# How a helical minibinder sits on a bacterial cupin

The starting design is an 80-residue minibinder that lays two helices across a surface made mostly of loops. That surface belongs to its target, a cupin domain-containing protein from bacteria.

Target sequence: MKPINIKEKYTKFDTQWHPHQIALVDDMQVILAKISGEFVWHSHKNEDELFYVQRGTLYMRFRESGNLENEWSETVHEGEIIVVPKGVEHCPTTKDGEEVHLLLFEKQNTAHTGDVQHEKTQTEYPKI

Starting binder: QTPLERLIKRLKRQMRRVARAINRANRRLRRARRMRKNSSSPEERAALTAAIKAAYDQGEEYTAQFFAVQAQLRAAEAQQ

Co-folded model of the target and the binder:
Amino acid sequence: MKPINIKEKYTKFDTQWHPHQIALVDDMQVILAKISGEFVWHSHKNEDELFYVQRGTLYMRFRESGNLENEWSETVHEGEIIVVPKGVEHCPTTKDGEEVHLLLFEKQNTAHTGDVQHEKTQTEYPKI
Amino acid sequence: QTPLERLIKRLKRQMRRVARAINRANRRLRRARRMRKNSSSPEERAALTAAIKAAYDQGEEYTAQFFAVQAQLRAAEAQQ
């Protein structure tokens, strides 16, 4: 396998909030994303998710599932990582007008719920 | 430009529109929570609690739309 130039890969897409896969490590994928503004509050029931800030500043906001009263946040600077544990609701956020570049490390589409063994494979992220 | 390329372009535009709607719902949620935190009126606090729930529910609806559009975009991209 040849080295992957991450900065070069960011030149290959402009679409925000649309992750692009650049590598696989076992059942985990390495994806790149460009984000601006704030995204949906969401959680991943069965998987931890790593965010590595490649450019800009990420404001990761958190809350307990179903608890709309309590929110906390972490500021993740360029060159830093944060791991969001499974089940934790989070909302990636940026300053208005700032595009932040992220590298994510997460399970591809092989996660299972406890009651489903052969779920239809989700469509893969575009590979670059 | 092929029909597939036009479809991909359209889906990207639609995904951006839904993403902006999510941003608006989240801003409404934050504003309502801030207003409720700063209110001492029981009636106003109750109304803001309802507004918080409504903004949260709307955000969930837009979230479902976003992932539906993203799935269509992924499927179209897989055909390239």

Helix 1 runs from target H18, past E38, F39 and V40, to the acidic pair E69 and E71. Helix 2 returns from target L68, over the same F39 and V40, toward W17, H18 and the loop around Y125.

Every structure and outcome here is a computer prediction, with nothing measured in a lab. Each trial mutates the template, meaning the best design so far, and is judged against it.

## Around the target's H18 loop and acidic edge

Q: Binder R74 rests against target T123 and Y125 and hydrogen-bonds to the T123 backbone. After R74S, does the binder hold the target more or less avidly?

A: More avidly, the prediction says, and R74S enters the template. The serine only grazes the target, while binder T63 gains contact with target H118. Losing a hydrogen bond is no obvious advantage, so the contacts leave this gain largely unexplained.

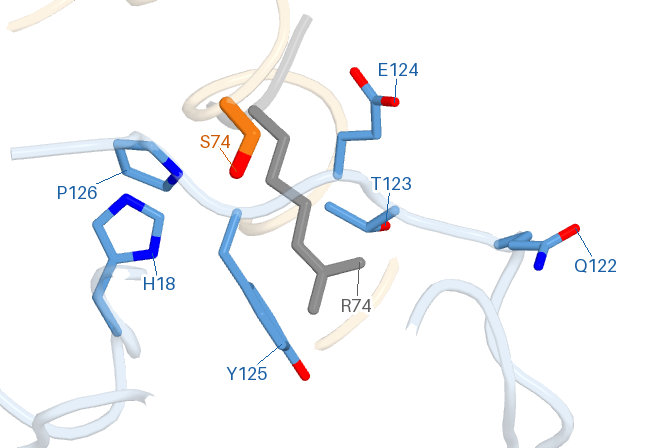
R74S beside target H18, T123 and Y125, with the old side chain in gray, the new one in orange and target residues in blue. These views use one predicted model apiece and draw its polar contacts as dashes; the text counts only contacts that most of the models share.

Q: Binder R33 forms a salt bridge with target E71 and a hydrogen bond to the L68 backbone, while binder Q70 bonds to the backbone of target W17. Does R33D with Q70F strengthen binding?

A: No, predicted binding gets far weaker, and the template stands. The variant cannot be placed reliably on the target. Aspartate may repel the acidic edge, and phenylalanine cannot make glutamine's hydrogen bond, so either could be responsible.

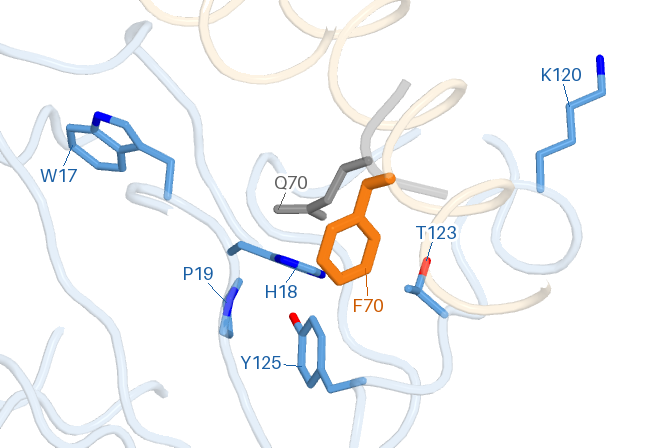
Q70F with target W17, H18, P19 and Y125.

Q: Binder Q70 has its bond to the target W17 backbone, whereas binder Q72 has no lasting contact. Does Q70L with Q72A favour binding or disfavour it?

A: It disfavours binding in the model, so neither is kept. Leucine settles against target H18 and P19, alanine stays clear, and binder S74 replaces E77 as the hydrogen-bond partner of target H18. Nonpolar packing may be a poor substitute for the backbone bond, though Q70L is not tested alone.

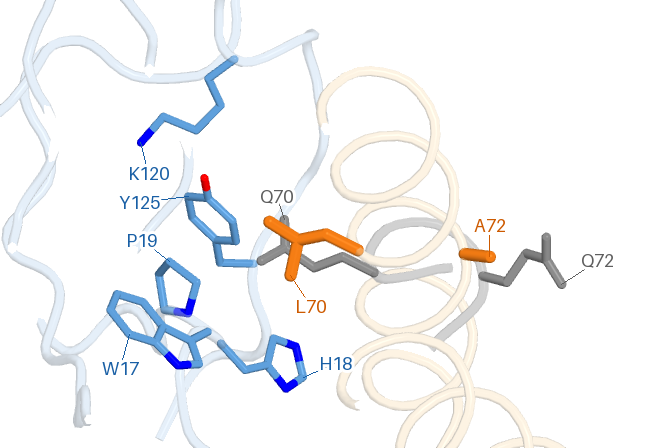
Q70L and Q72A with target W17, H18 and P19.

Q: Binder R36 makes a salt bridge with target E69, and binder A71 just brushes target T123. Does the variant with R36M and A71K gain or lose affinity?

A: Neither; predicted affinity is about the same, and the template stays. Methionine gives up the salt bridge, and lysine still only skims the target. That charge pair may be worth little, as is common where water competes for both partners.

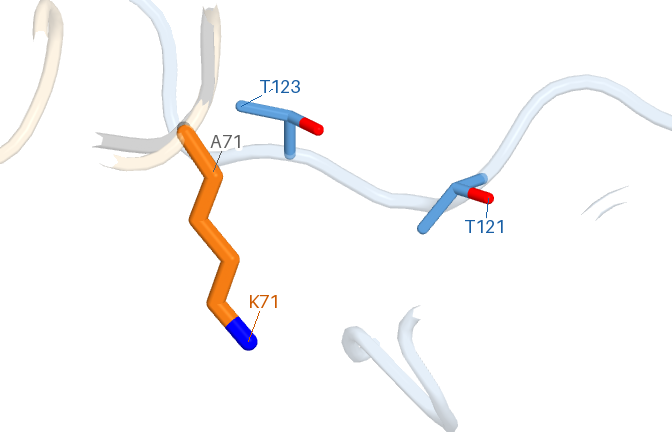
A71K with target T121 and T123.

Q: Binder M15 leans on target H18. After M15T, is the target bound more or less avidly?

A: Less avidly, by the prediction, so methionine stays. The threonine makes only glancing contact with target T15 and Q16, and binder Q70 takes up contact with target H18. A shorter reach may be the cost, or perhaps threonine's branched side chain suits the helix less well.

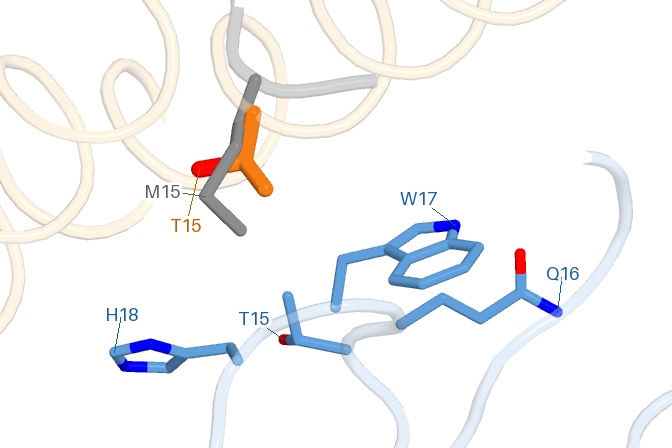
Binder M15T with target T15, Q16, W17 and H18.

## Across the middle, from target F39 to E69

Q: Binder I22 makes a nonpolar contact with target V40. Does I22H strengthen binding?

A: Yes, predicted binding is far stronger, and I22H joins the template. Histidine lies against both target V40 and W41 and hydrogen-bonds to the W41 backbone. Binder N26 also gains a bond to target W41, and binder K12 engages target T15.

The likely advantage is a ring that can pack while satisfying a backbone polar group, which isoleucine cannot do. Binder M15 loses its contact with target H18 here, so that contact alone may not explain the previous trial.

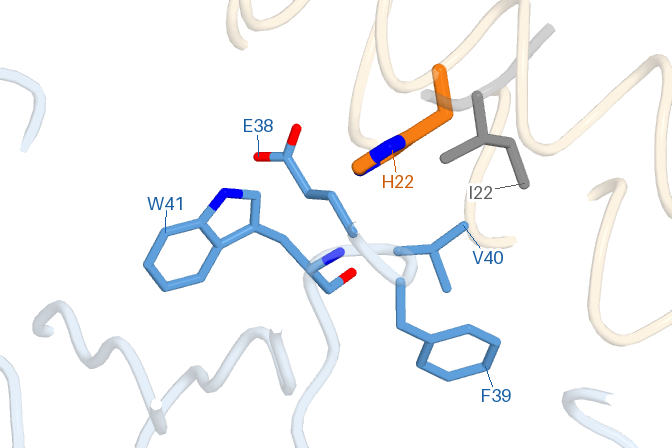
I22H with target E38, F39, V40 and W41.

Q: Binder A19 scarcely reaches target V40. Binder E60 pairs with target R63 and contacts G114 and D115, but also lies near the negative charge of target E89. Does A19L with E60Q favour binding or disfavour it?

A: It favours binding, as computed, and both are carried forward. Leucine reaches the rings of target W17 and F39, while glutamine hydrogen-bonds to target E89. Filling a hydrophobic gap and relieving charge repulsion are both plausible reasons, and this trial cannot separate them.

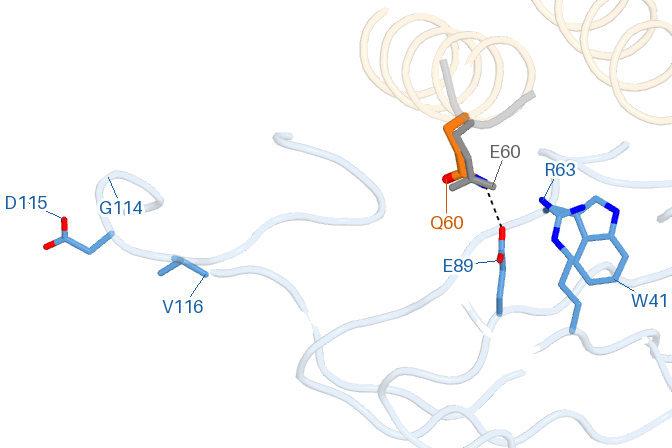
E60Q with target R63, E89, G114 and D115.

Q: In this template, binder R36 has no persistent partner. Does the R36K variant gain or lose affinity?

A: Neither; modelled affinity holds level, and arginine stays. Lysine does form a salt bridge with target E69. Gaining that bridge seems to matter as little as losing it.

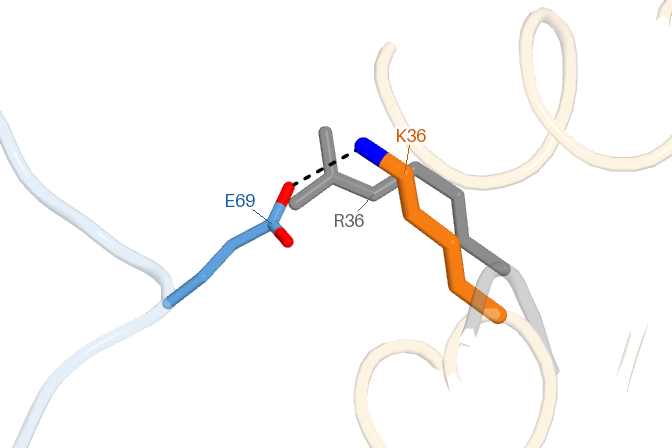
R36K with target E69.

Q: Binder L29 lightly touches target R63 and L68, and binder R30 sits near the like charge of target R61. After L29F and R30L, is binding more or less avid?

A: Apparently neither; predicted binding looks unchanged, and the pair is set aside. Phenylalanine meets target L68, the new leucine grazes target E71, and binder Q60 loses its bond to target E89. Small gains and losses may cancel.

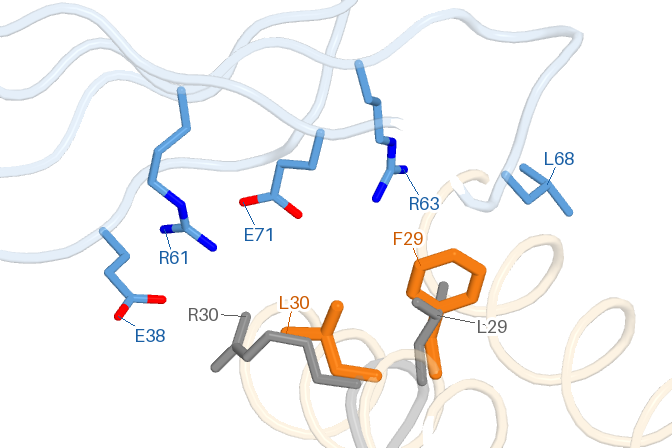
L29F and R30L with target R61, R63, L68 and E71.

Q: Binder N26 hydrogen-bonds to target W41 and R63, while binder A78 makes no regular contact. Does N26D with A78N strengthen binding?

A: Yes, it strengthens predicted binding, and both enter the template. Aspartate keeps the bond to target W41 and adds a salt bridge with target R61, despite lying near the acidic target E38. Asparagine bonds to the backbone of target E124, and binder K53 meets target L68. Either new polar link could account for the gain.

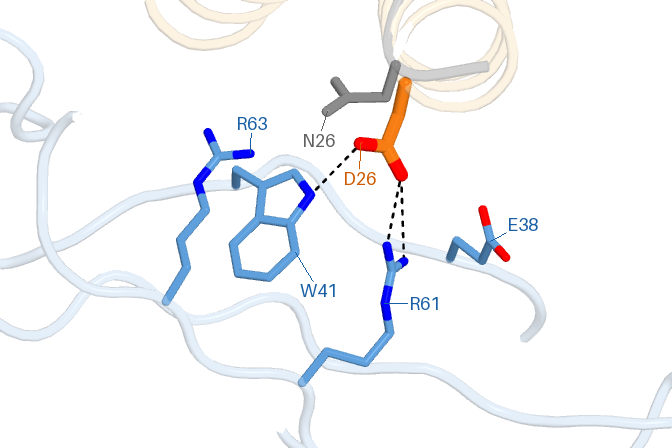
N26D with target E38, W41, R61 and R63.

## The target's L68 loop and V40 patch

Q: Binder Y56 lies against target R63 and L68 and hydrogen-bonds to the G66 backbone. Does Y56H favour binding or disfavour it?

A: Neither, the model suggests, so tyrosine stays. Of those three partners, histidine keeps only target L68, which also loses contact with binder K53. Tyrosine's extra contacts appear to add little.

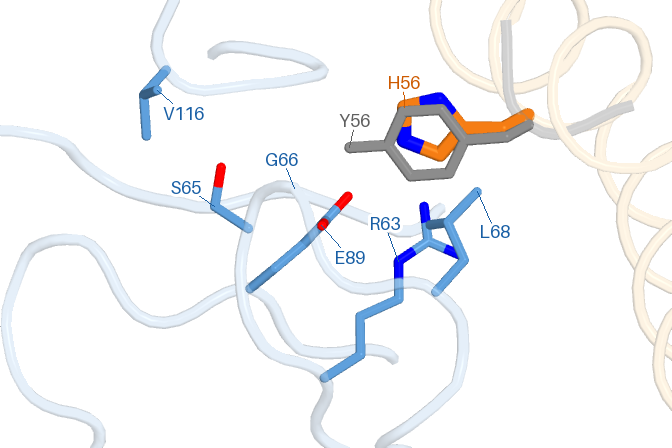
Y56H with target R63, G66 and L68.

Q: Binder H22 and T63 both touch target V40 and bond to the W41 backbone, with the histidine also packed against W41. Does the variant with H22V and T63K gain or lose affinity?

A: It loses a great deal of predicted affinity and is dropped. Valine touches only target V40, while lysine keeps threonine's contacts and adds target H42. Binder D26, R30 and R33 all lose salt bridges. Losing histidine's hold on target W41 is a likely cause, though the long, charged lysine may also disturb the fit.

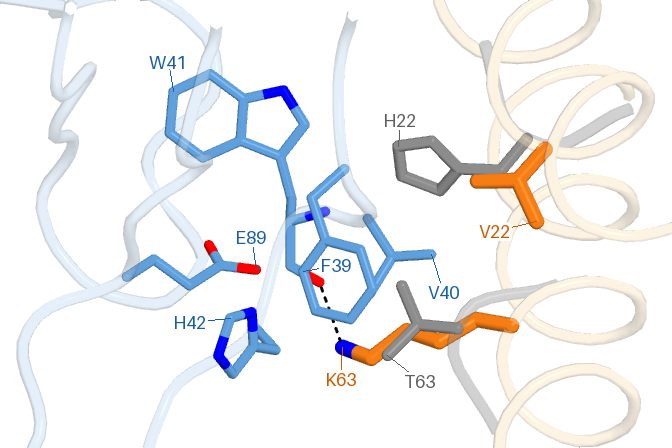
H22V and T63K with target V40, W41 and H42.

Q: Binder Y56 still spans target R63, G66 and L68. After Y56M, does the binder attach more or less avidly?

A: Neither, as far as the prediction shows, and the template is unchanged. Methionine only brushes target R63 and L68, suggesting that this position can do without an aromatic ring.

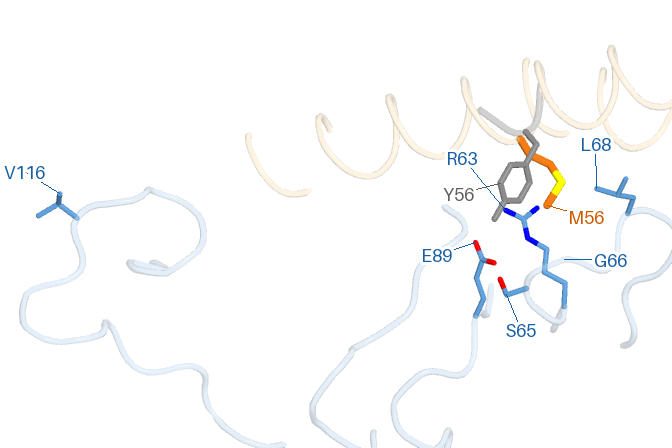
Y56M with target R63, S65, G66 and L68.

## The two ends and the centre of the interface

Q: In the current template, binder R36 pairs with target E69. Does R36W strengthen binding?

A: No, computed binding stays about the same, and the mutation is not kept. Tryptophan finds no stable partner, and binder K53 slips off target L68. This again fits a peripheral position that contributes little.

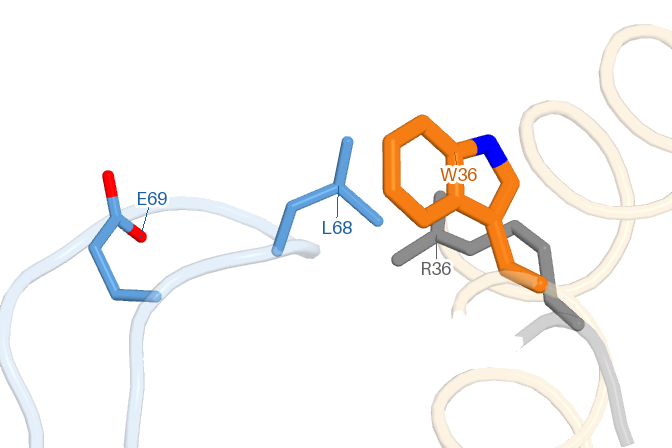
R36W with target L68 and E69.

Q: At the other end, binder E77 hydrogen-bonds to target H18. Does E77H favour binding or disfavour it?

A: Neither, by the prediction, so glutamate remains. The new histidine rests on target H18 and P126, while binder S74 picks up a hydrogen bond to target H18. That handover may compensate for the lost bond.

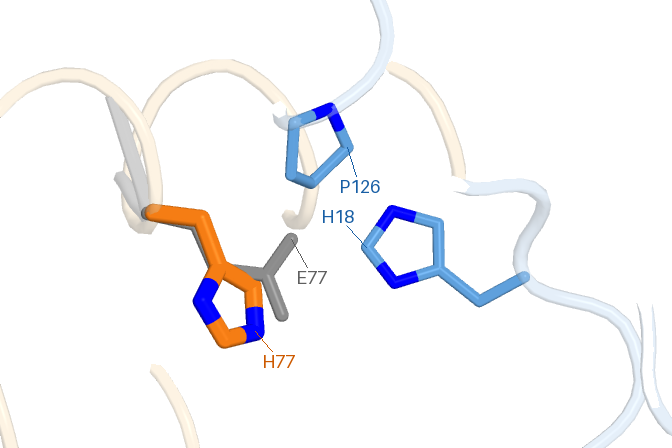
E77H with target H18 and P126.

Q: Binder H22 holds target V40 and W41, and binder Y56 contacts target R63, G66 and L68. Does the variant with H22L and Y56L gain or lose affinity?

A: Its predicted affinity falls sharply, and the template stands. No dependable bound arrangement emerges, so there are no new contacts to read. Because binder position 56 tolerates histidine and methionine, suspicion falls on H22L, whose side chain cannot hydrogen-bond. A share for Y56L cannot be excluded.

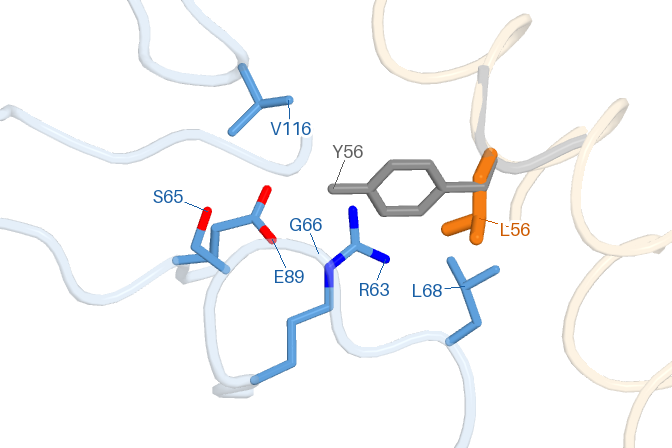
Y56L, laid onto the template's pose, with target R63, G66 and L68.

Q: Binder R36 bridges to target E69, while binder T63 touches target V40 and bonds to the W41 backbone. After R36K and T63S, is the target held more or less avidly?

A: Apparently neither; modelled binding is much the same, and neither is adopted. Lysine preserves the salt bridge, and serine preserves both the packing and the backbone bond. Threonine's extra methyl group seems dispensable.

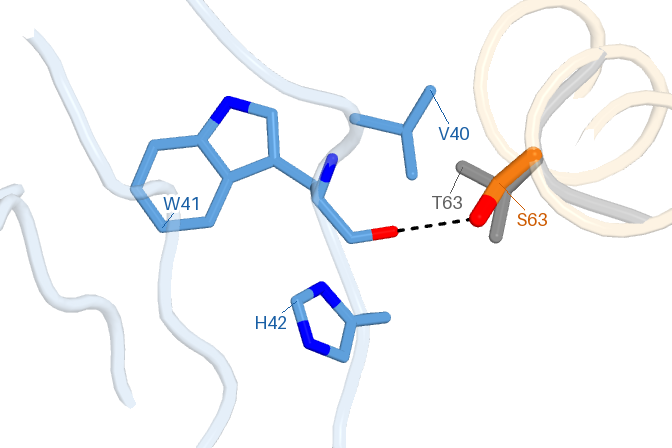
T63S with target V40, W41 and H42.

## The whole interface

The best design overall carries A19L, I22H, N26D, E60Q, R74S and A78N. It is predicted to bind far better than the starting design, with a confidently modelled interface.

Final binder: QTPLERLIKRLKRQMRRVLRAHNRADRRLRRARRMRKNSSSPEERAALTAAIKAAYDQGQEYTAQFFAVQAQLSAAENQQ

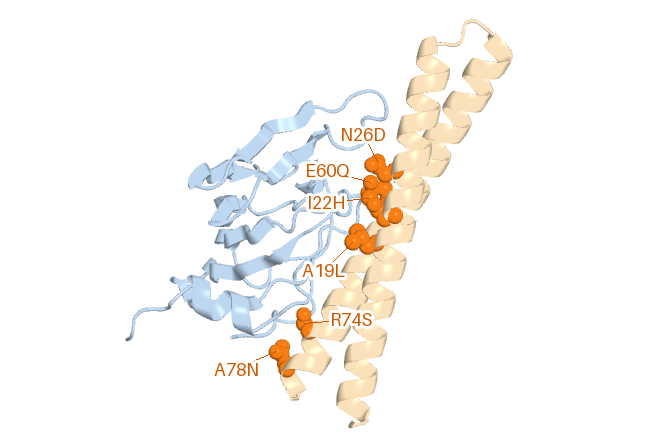
The final complex, with the target in pale blue, the binder in pale orange and side chains that differ from the start as orange spheres.

Above all, the predictions favour a binder that covers target F39 and V40 while hydrogen-bonding to target W41. Histidine at binder position 22 has the clearest support, and a small hydroxyl side chain at 63, threonine or serine, bonds to the same stretch of backbone. Binder F66 and F67 supply nonpolar cover, though neither is varied.

Around that centre, the favoured binder has leucine at 19 against the target's aromatic rings, neutral glutamine at 60 beside target E89, aspartate at 26 facing target R61, and asparagine at 78 reaching the target E124 backbone. The evidence for these comes in pairs. Single mutations favour serine over arginine at binder position 74 and methionine over threonine at 15, while positions 36, 56 and 77 look tolerant.

The predictions argue against a purely aliphatic side chain at binder position 22 or a hydrophobic replacement for glutamine at 70. Aspartate at 33 and lysine at 63 also warrant caution, although all of these warnings come from double mutants. What this target appears to want is a snugly packed centre, with polar side chains placed to meet the backbone of its loops.